Sequential Mutation of a Nanobody Against a Histidine Kinase Dimerisation/Phosphoacceptor Domain

The target was the signal transduction histidine kinase dimerisation/phosphoacceptor domain-containing protein from a candidate division KSB1 bacterium.

Target sequence: MPSSNDPRAVLAKLAHDLRNPVNTAQLNLEAAEMLAAKSKDANAQRLAKHLRIAASEMQKLKELVIKATEQL

Starting nanobody, the first working design: QVQLQESGGGLVQAGGSLRLSCAASGSISGINVMGWYRQAPGKEREFVAGISRRGNTDYADSVKGRFTISRDNAKNTVYLQMNSLKPEDTAVYYCAVADLNSVGRFSFGQGGYNYWGQGTQVTVSS

Backbone model:
Amino acid sequence: MPSSNDPRAVLAKLAHDLRNPVNTAQLNLEAAEMLAAKSKDANAQRLAKHLRIAASEMQKLKELVIKATEQL
Amino acid sequence: QVQLQESGGGLVQAGGSLRLSCAASGSISGINVMGWYRQAPGKEREFVAGISRRGNTDYADSVKGRFTISRDNAKNTVYLQMNSLKPEDTAVYYCAVADLNSVGRFSFGQGGYNYWGQGTQVTVSS
Repeated sequence: MPSSNDPRAVLAKLAHDLRNPVNTAQLNLEAAEMLAAKSKDANAQRLAKHLRIAASEMQKLKELVIKATEQL
Repeated sequence: QVQLQESGGGLVQAGGSLRLSCAASGSISGINVMGWYRQAPGKEREFVAGISRRGNTDYADSVKGRFTISRDNAKNTVYLQMNSLKPEDTAVYYCAVADLNSVGRFSFGQGGYNYWGQGTQVTVSS
């Protein structure tokens, strides 16, 4: 079990602990996008676009966390 | 309103491979997350793998690197490629989906699944 004071162990635990909330945020943004996309109304279409952008940024965050732990 | 049909289970020797399929039908336009759970005799049902509409995935630690989930949105079908099978993988495997009618938050391993298949048996012999 890695030491709680080791910077590598702290980063690995943080990356592990972030996995579930990041995945959950992504899934719920996808659901919100699906709901917004059901309407042809211009405001709903703009909302769907913003939700897709938010989901894309969350995916980038997930990838950054993974890449950081790979450099340890 | 969503019907799920699993297939591809069977008997395989340790080290072997199987591919499970689960086809969704009925009111399928709202399906967000598809996934696989398994239950071995005397054990609780456990999460195996999940995949979102956009292809985001998660896996149980015990299967990472050996199992791959994929999905064909045009066919509303999810697949589980199981490689390097071990006797510990022996279980009934259940397909599950979460659609937009779920009132809970969506999570790969913790909730939101509101339709379940009947299960397919996977048996890995030593």

Residues are numbered sequentially along each chain as shown. Every structure and binding effect described here was computed, and none was measured in a laboratory.

1. The first round combined two CDR2 mutations in the nanobody, Thr57→Ser and Asp58→Tyr, and the pair was predicted to be harmful. In the working design, Asp58 formed a salt bridge with target Arg19, while Thr57 only grazed target Lys62. The model gave no reliable placement for either new side chain. Tyr carries no negative charge to pair with Arg19, which probably contributed to the loss. The starting design was kept.

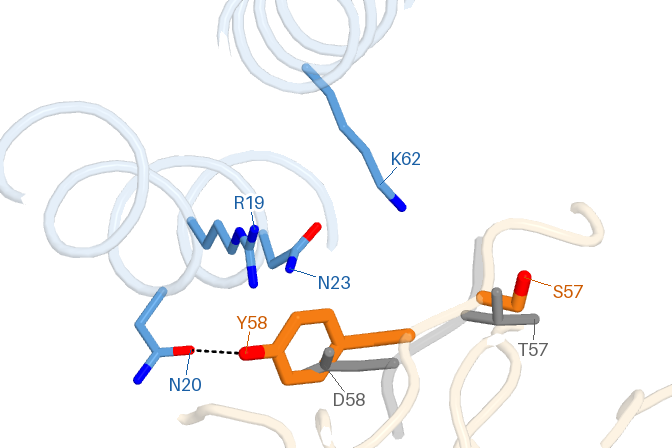
Close-up of Asp58→Tyr and Thr57→Ser, with the old side chains in gray, the new ones in orange and target residues Arg19, Asn20, Asn23 and Lys62 in blue. The close-ups each come from a single predicted structure, whose polar contacts are dashed; a bond that most other predictions lack is treated as absent in the text.

2. Asp99→Thr and Phe106→His, both in CDR3, came next, and the modelled interface improved. Phe106 had rested against target Leu27, Asn28 and Ala31; His106 gave up that packing but kept the backbone hydrogen bond to Asn28. Residue 99 had no steady contact before or after. Elsewhere, binder Asn56 now packed against target Gln26, and the backbone of Thr57 hydrogen-bonded to Lys62. These gains may have offset the lost packing, but the contacts do not show which mutation mattered. Both were carried forward.

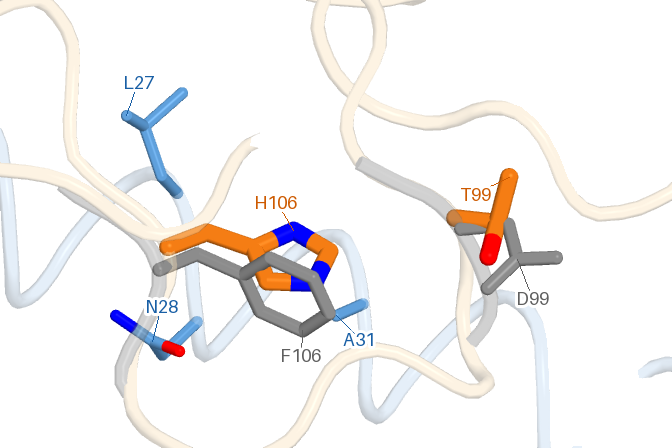
Close-up of Phe106→His and Asp99→Thr, with target residues Leu27, Asn28 and Ala31.

3. Asn32→Trp in CDR1, Asp58→Glu in CDR2 and Arg105→Tyr in CDR3 were disfavored by the calculation as a set. Trp32 kept the hydrogen bond to the backbone of target Leu27 but exchanged packing on Met34 for contact with Leu27 and Glu30. Glu58 preserved the salt bridge with Arg19 and added a hydrogen bond to Asn23, whereas Tyr105 touched Thr24 more lightly than Arg105 had. Asn56 lost its hydrogen bond to Glu30, and framework Asp61 lost its salt bridge with Arg19. The bulk of Trp may have disturbed these neighbors. The working design was unchanged.

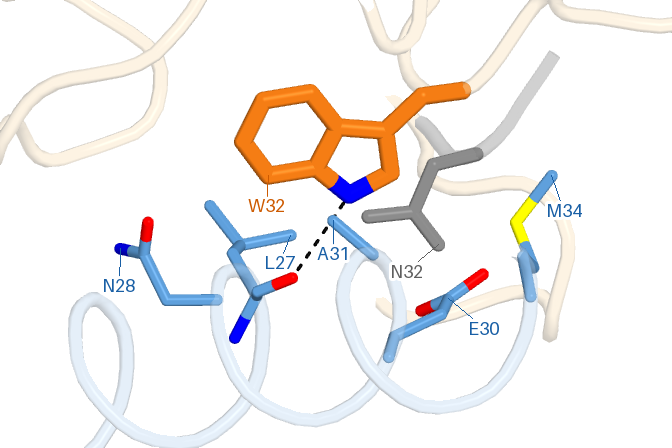
Close-up of Asn32→Trp, with target residues Leu27, Asn28, Glu30, Ala31 and Met34.

4. With Asn32→Tyr and Asp58→Glu together, the nanobody was expected to be a weaker binder. Tyr32 still lay against target Ala31 and Met34, but the hydrogen bond from Asn32 to the backbone of Leu27 was gone. Glu58 again held Arg19 and reached Asn23, so a retained salt bridge did not rescue the combination. Asn56 also lost its packing on Gln26. The missing bonds and contacts are a plausible, though unproven, cause. Neither mutation was kept.

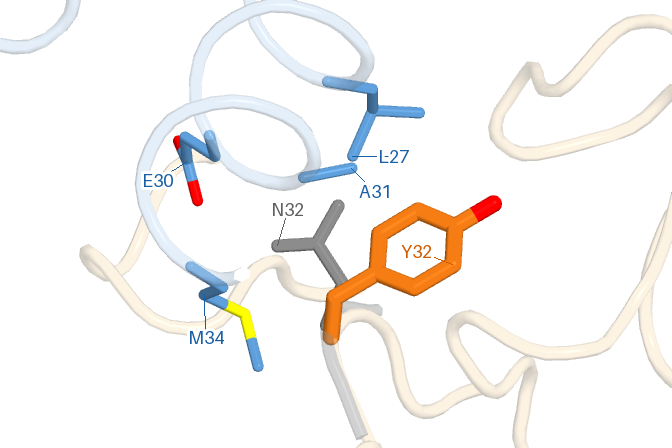
Close-up of Asn32→Tyr, with target residues Leu27, Glu30, Ala31 and Met34.

5. Val33→Pro in CDR1 and Ser52→Arg in CDR2 were predicted to be strongly deleterious together. Val33 had packed against target Leu27, and Ser52 had hydrogen-bonded to Glu30; neither replacement could be placed with confidence. Arg could in principle attract the negative Glu30, so charge does not account for the drop. Its much greater size is a likelier difficulty. The working design stood.

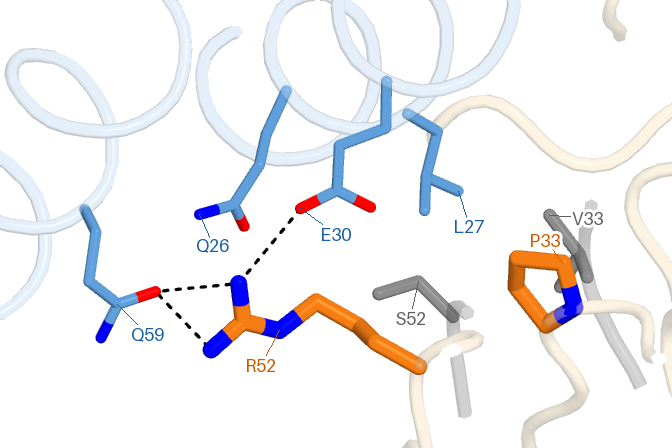
Close-up of Ser52→Arg and Val33→Pro, with target residues Gln26, Leu27, Glu30 and Gln59.

6. The next round joined Val33→Ile in CDR1, Arg54→Tyr in CDR2 and Phe108→Leu in CDR3, and the modelled interface deteriorated sharply. Arg54 had paired with target Glu33 and packed on Glu30, despite lying near the like-charged Arg52 of the target. Phe108 had covered Asn23 and Leu27, and Val33 had also touched Leu27. No trustworthy pose emerged for the triple mutant. Tyr cannot replace the positive charge of Arg54, one likely cost among three changes that cannot be separated. All three were dropped.

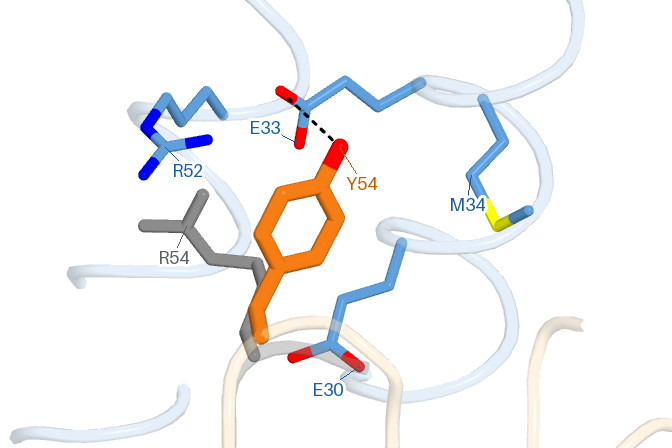
Close-up of Arg54→Tyr, with target residues Glu30, Glu33, Met34 and Arg52.

7. Gly30→Arg in CDR1, Asp58→Ala in CDR2 and Phe108→Asp in CDR3 were predicted to be very harmful in combination. Gly30 had made only slight contact with target Met34, so the more substantial contacts at stake were the salt bridge from Asp58 to Arg19 and the packing of Phe108 on Asn23 and Leu27. Ala has no charge for Arg19, and Asp is a poor substitute for an aromatic ring beside Leu27. The model was unsure of the new arrangement, and the previous design was retained.

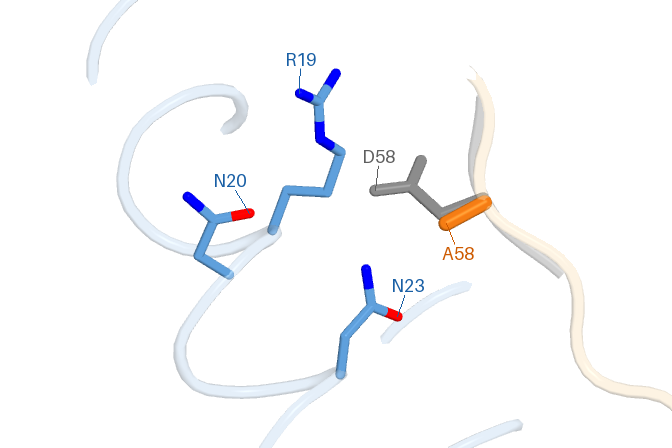
Close-up of Asp58→Ala, the variant laid onto the earlier design's pose, with target residues Arg19, Asn20 and Asn23.

8. Arg54→Tyr returned, this time with Phe108→Tyr, and the pair was strongly disfavored by the calculation. The contacts at risk were the salt bridge from Arg54 to target Glu33 and the packing of Phe108 on Asn23 and Leu27. Neither new side chain was positioned reliably. Losing the positive charge at 54 probably hurt, but the hydroxyl added at 108 may also have done so. The working design did not change.

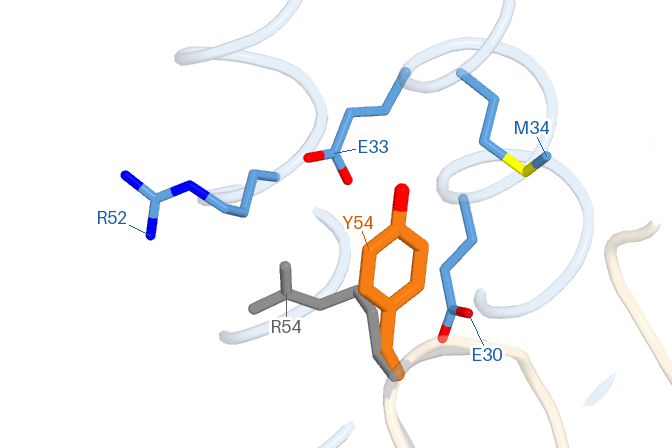
Close-up of Arg54→Tyr, the variant laid onto the earlier design's pose, with target residues Glu30, Glu33, Met34 and Arg52.

9. Two neighboring CDR2 mutations, Thr57→Val and Asp58→Ser, were predicted to be deleterious as a pair. Val57 kept the backbone hydrogen bond to target Lys62. Ser58, by contrast, lost the salt bridge with Arg19 and made only light contact with Asn23. The uncharged Ser is therefore the more obvious weakness, although the two were not tested apart. Thr57 and Asp58 stayed.

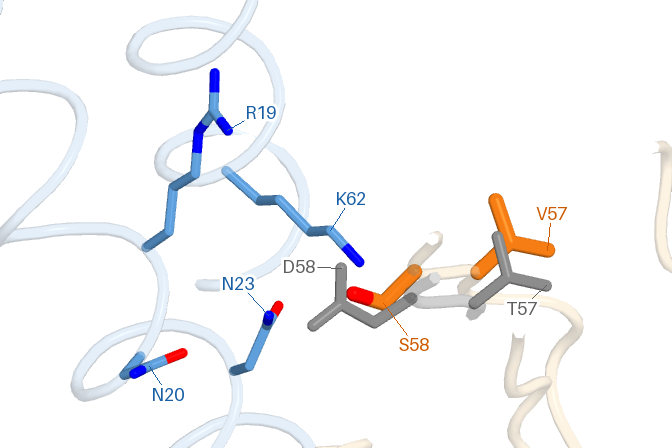
Close-up of Asp58→Ser and Thr57→Val, with target residues Arg19, Asn20, Asn23 and Lys62.

10. Asn32→Pro in CDR1, Asn56→Ser in CDR2 and His106→Phe in CDR3 were predicted to be beneficial together. Pro32 gave up the hydrogen bond to the backbone of target Leu27 but still packed on Ala31 and Met34. Ser56 exchanged its predecessor's contacts with Gln26 and Glu30 for hydrogen bonds to Gln26, Gln59 and Lys62. Phe106 kept the backbone bond to Asn28 and regained packing on Asn28 and Ala31. New backbone hydrogen bonds also ran from Ser29 to Lys38 and from Arg53 to Glu30. The small, polar Ser probably suits its polar surroundings, but credit cannot be divided among the three. All were carried forward.

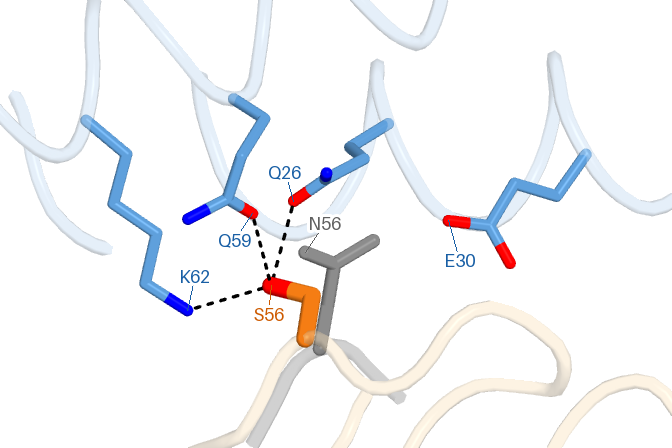
Close-up of Asn56→Ser, with target residues Gln26, Glu30, Gln59 and Lys62.

11. Pro32→Phe and Ser56→Met made the nanobody a much weaker binder by prediction. Phe32 touched more of the target than Pro32 had, adding Leu27 and Glu30 to Ala31 and Met34. Met56 packed on Asn23, Gln26 and Leu27 but lost all three hydrogen bonds made by Ser56. Ser29, Asp61 and Phe108 each lost a contact as well. Extra packing evidently did not compensate, perhaps because Met cannot satisfy the polar groups around position 56. Pro32 and Ser56 remained.

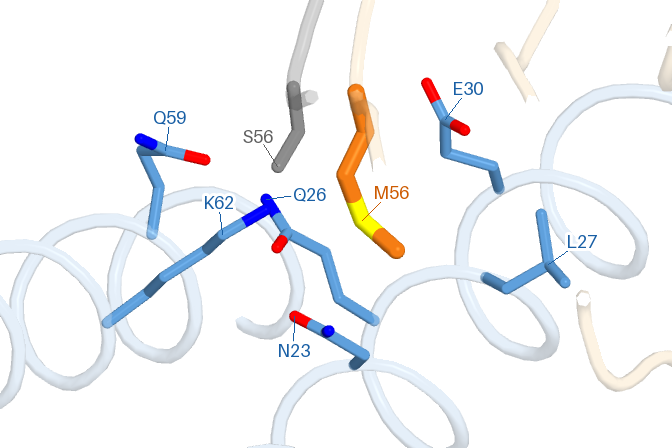
Close-up of Ser56→Met, with target residues Asn23, Gln26, Leu27, Glu30, Gln59 and Lys62.

12. A set of Ser56→Trp and Tyr59→Glu in CDR2 with Phe106→Val in CDR3 was predicted to be harmful. Trp56 packed on target Gln26 and Gln59 and bonded to Glu30, but the hydrogen-bond network of Ser56 was gone. Glu59 lost a backbone hydrogen bond to Arg19. Val106 kept its backbone bond to Asn28 and shifted its packing to Leu27. Gln110 gained contact with Asn20, while Arg53 lost its backbone bond to Glu30. The broken polar contacts fit the result, without singling out one mutation. The working design was kept.

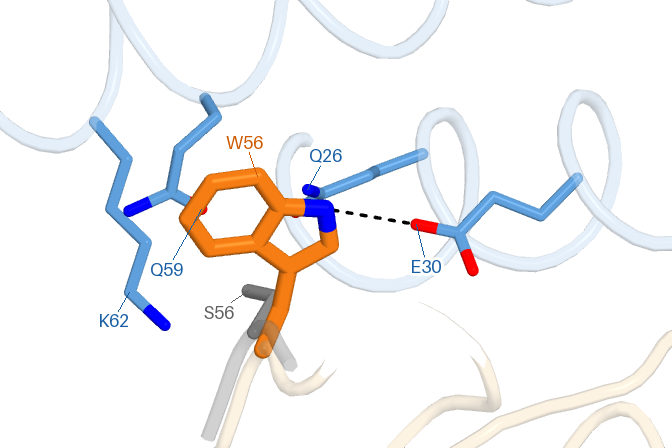
Close-up of Ser56→Trp, with target residues Gln26, Glu30, Gln59 and Lys62.

13. Ser52→Asp in CDR2 and Ser107→Met in CDR3 were together predicted to be severely deleterious. Ser52 had hydrogen-bonded to target Glu30, while Ser107 had only brushed Thr24 and Leu27. The mutant had no dependable pose. Asp would place a negative charge near the negative Glu30, so repulsion is a reasonable inference, though Met107 may share the blame. Both serines were retained.

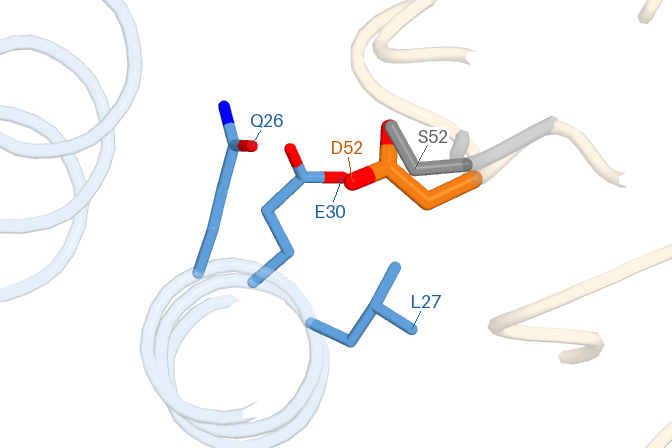
Close-up of Ser52→Asp, the variant laid onto the earlier design's pose, with target residues Gln26, Leu27 and Glu30.

14. Val33→Ala, Asp58→Leu and Leu100→Ala, one in each CDR, caused a large predicted deterioration. Val33 had packed on target Leu27, and Leu100 on Ala31, Met34 and Leu35; Asp58 had held Arg19. The replacements could not be located confidently. Ala offers less greasy surface at 33 and 100, and Leu offers no charge at 58, so all three may have contributed. None was adopted.

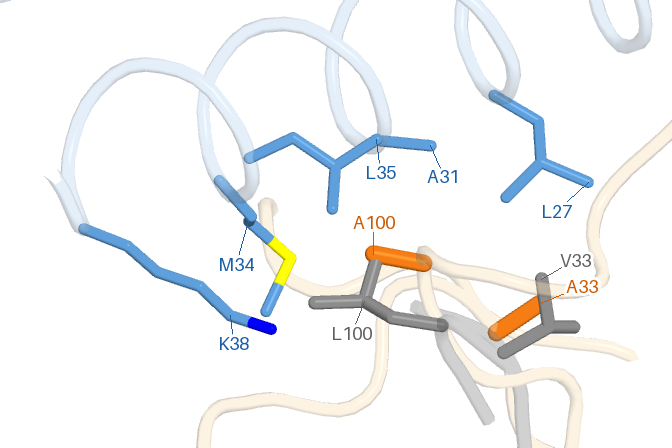
Close-up of Leu100→Ala and Val33→Ala, with target residues Leu27, Ala31, Met34, Leu35 and Lys38.

15. Ser107→Gly and Phe108→Trp, adjacent in CDR3, were strongly disfavored by the calculation. Yet Trp108 still packed on target Asn23 and Leu27, and Gly107 grazed Thr24 and Leu27 as Ser107 had. The only recorded loss was the backbone hydrogen bond from Arg53 to Glu30. These contacts do not explain so large a drop. Ser107 and Phe108 were kept.

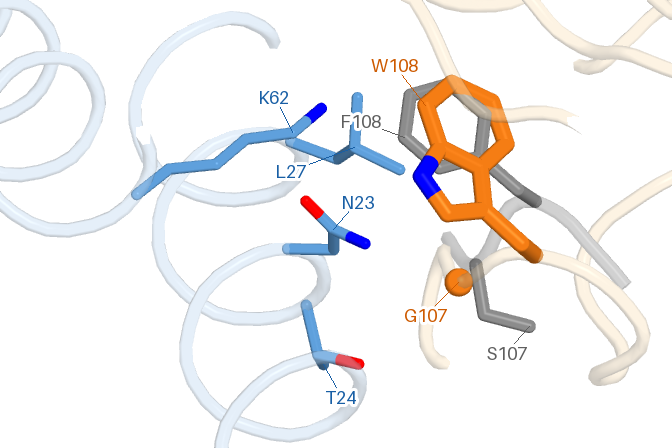
Close-up of Phe108→Trp and Ser107→Gly, with target residues Asn23, Thr24, Leu27 and Lys62.

16. Asp58→Phe in CDR2, with Leu100→Arg and Phe108→Tyr in CDR3, was expected to yield a far weaker binder. The working design used Asp58 to hold target Arg19, Leu100 to cover Ala31, Met34 and Leu35, and Phe108 to cover Asn23 and Leu27. The mutant's pose was too uncertain to interpret. A charged Arg is probably ill suited to the greasy patch under Leu100, but its effect was not isolated. The working design was unaltered.

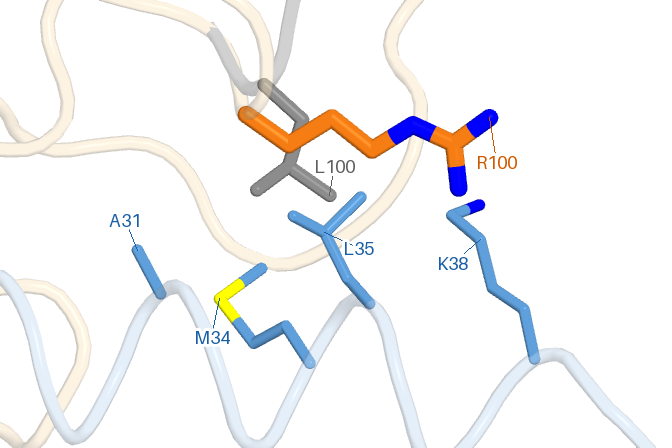
Close-up of Leu100→Arg, the variant laid onto the earlier design's pose, with target residues Ala31, Met34, Leu35 and Lys38.

17. Arg53→Tyr in CDR2 and Ser102→Ala in CDR3 were predicted to be beneficial as a pair. Tyr53 kept both the backbone hydrogen bond to target Glu30 and the packing on Met34. Residue 102 had no steady target contact in either version. An aromatic ring may suit Met34 better than the charged Arg, but the unchanged contacts leave the gain largely unexplained. Both mutations were adopted.

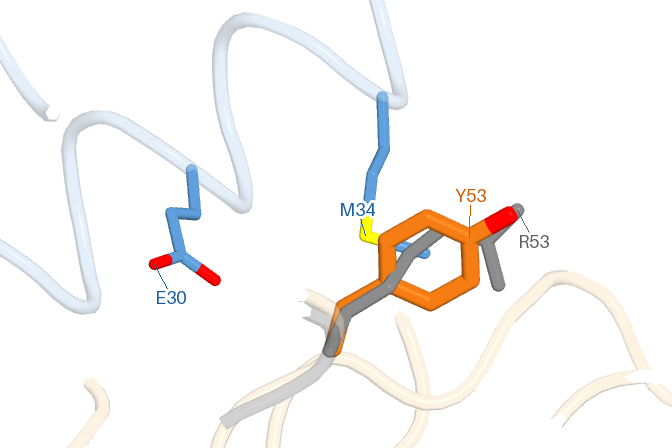
Close-up of Arg53→Tyr, with target residues Glu30 and Met34.

The last working design was the best overall, and it was predicted to be a far stronger binder than the starting nanobody. It differs from the start by Asn32→Pro, Arg53→Tyr, Asn56→Ser, Asp99→Thr and Ser102→Ala.

Final nanobody: QVQLQESGGGLVQAGGSLRLSCAASGSISGIPVMGWYRQAPGKEREFVAGISYRGSTDYADSVKGRFTISRDNAKNTVYLQMNSLKPEDTAVYYCAVATLNAVGRFSFGQGGYNYWGQGTQVTVSS

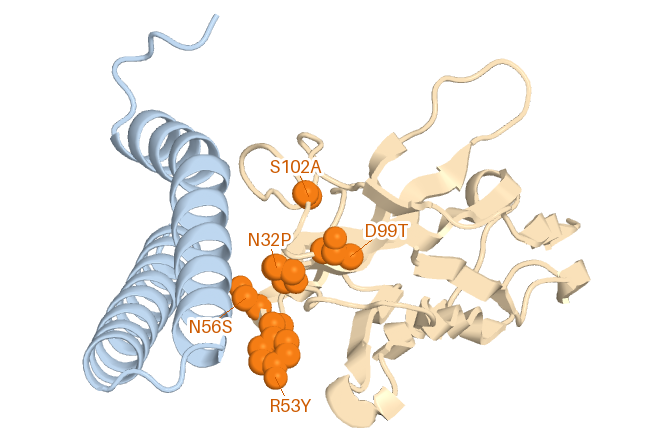
The whole final complex, with the target in pale blue, the binder in pale orange and the side chains that differ from the start as orange spheres.

The predictions favor a binder that covers the greasy helical surface around target Leu27, Ala31, Met34 and Leu35 while meeting the charged and polar groups beside it. Val33, Leu100 and Phe108 form the nonpolar core. Every replacement there accompanied a large predicted loss, even Phe108→Trp, which kept its contacts, though always alongside other mutations. Position 106 was more tolerant: Phe and His both appeared in improved designs, while Val appeared in a weaker one.

Around that core, the predictions favor Asp58 facing Arg19, Arg54 facing Glu33, and a small, uncharged polar Ser52 beside Glu30. Uncharged residues at 58 always came with losses; Glu kept the salt bridge but was tested only beside mutations at 32. At position 56, Ser is favored over Met or Trp, consistent with its bonds to Gln26, Gln59 and Lys62. Pro32 and Tyr53 belong to the best design, but their separate contributions are unknown. The main things to avoid are lost charge at 58 or 54, bulk or negative charge at 52, and large side chains at 32 or 56 that add packing at the expense of hydrogen bonds.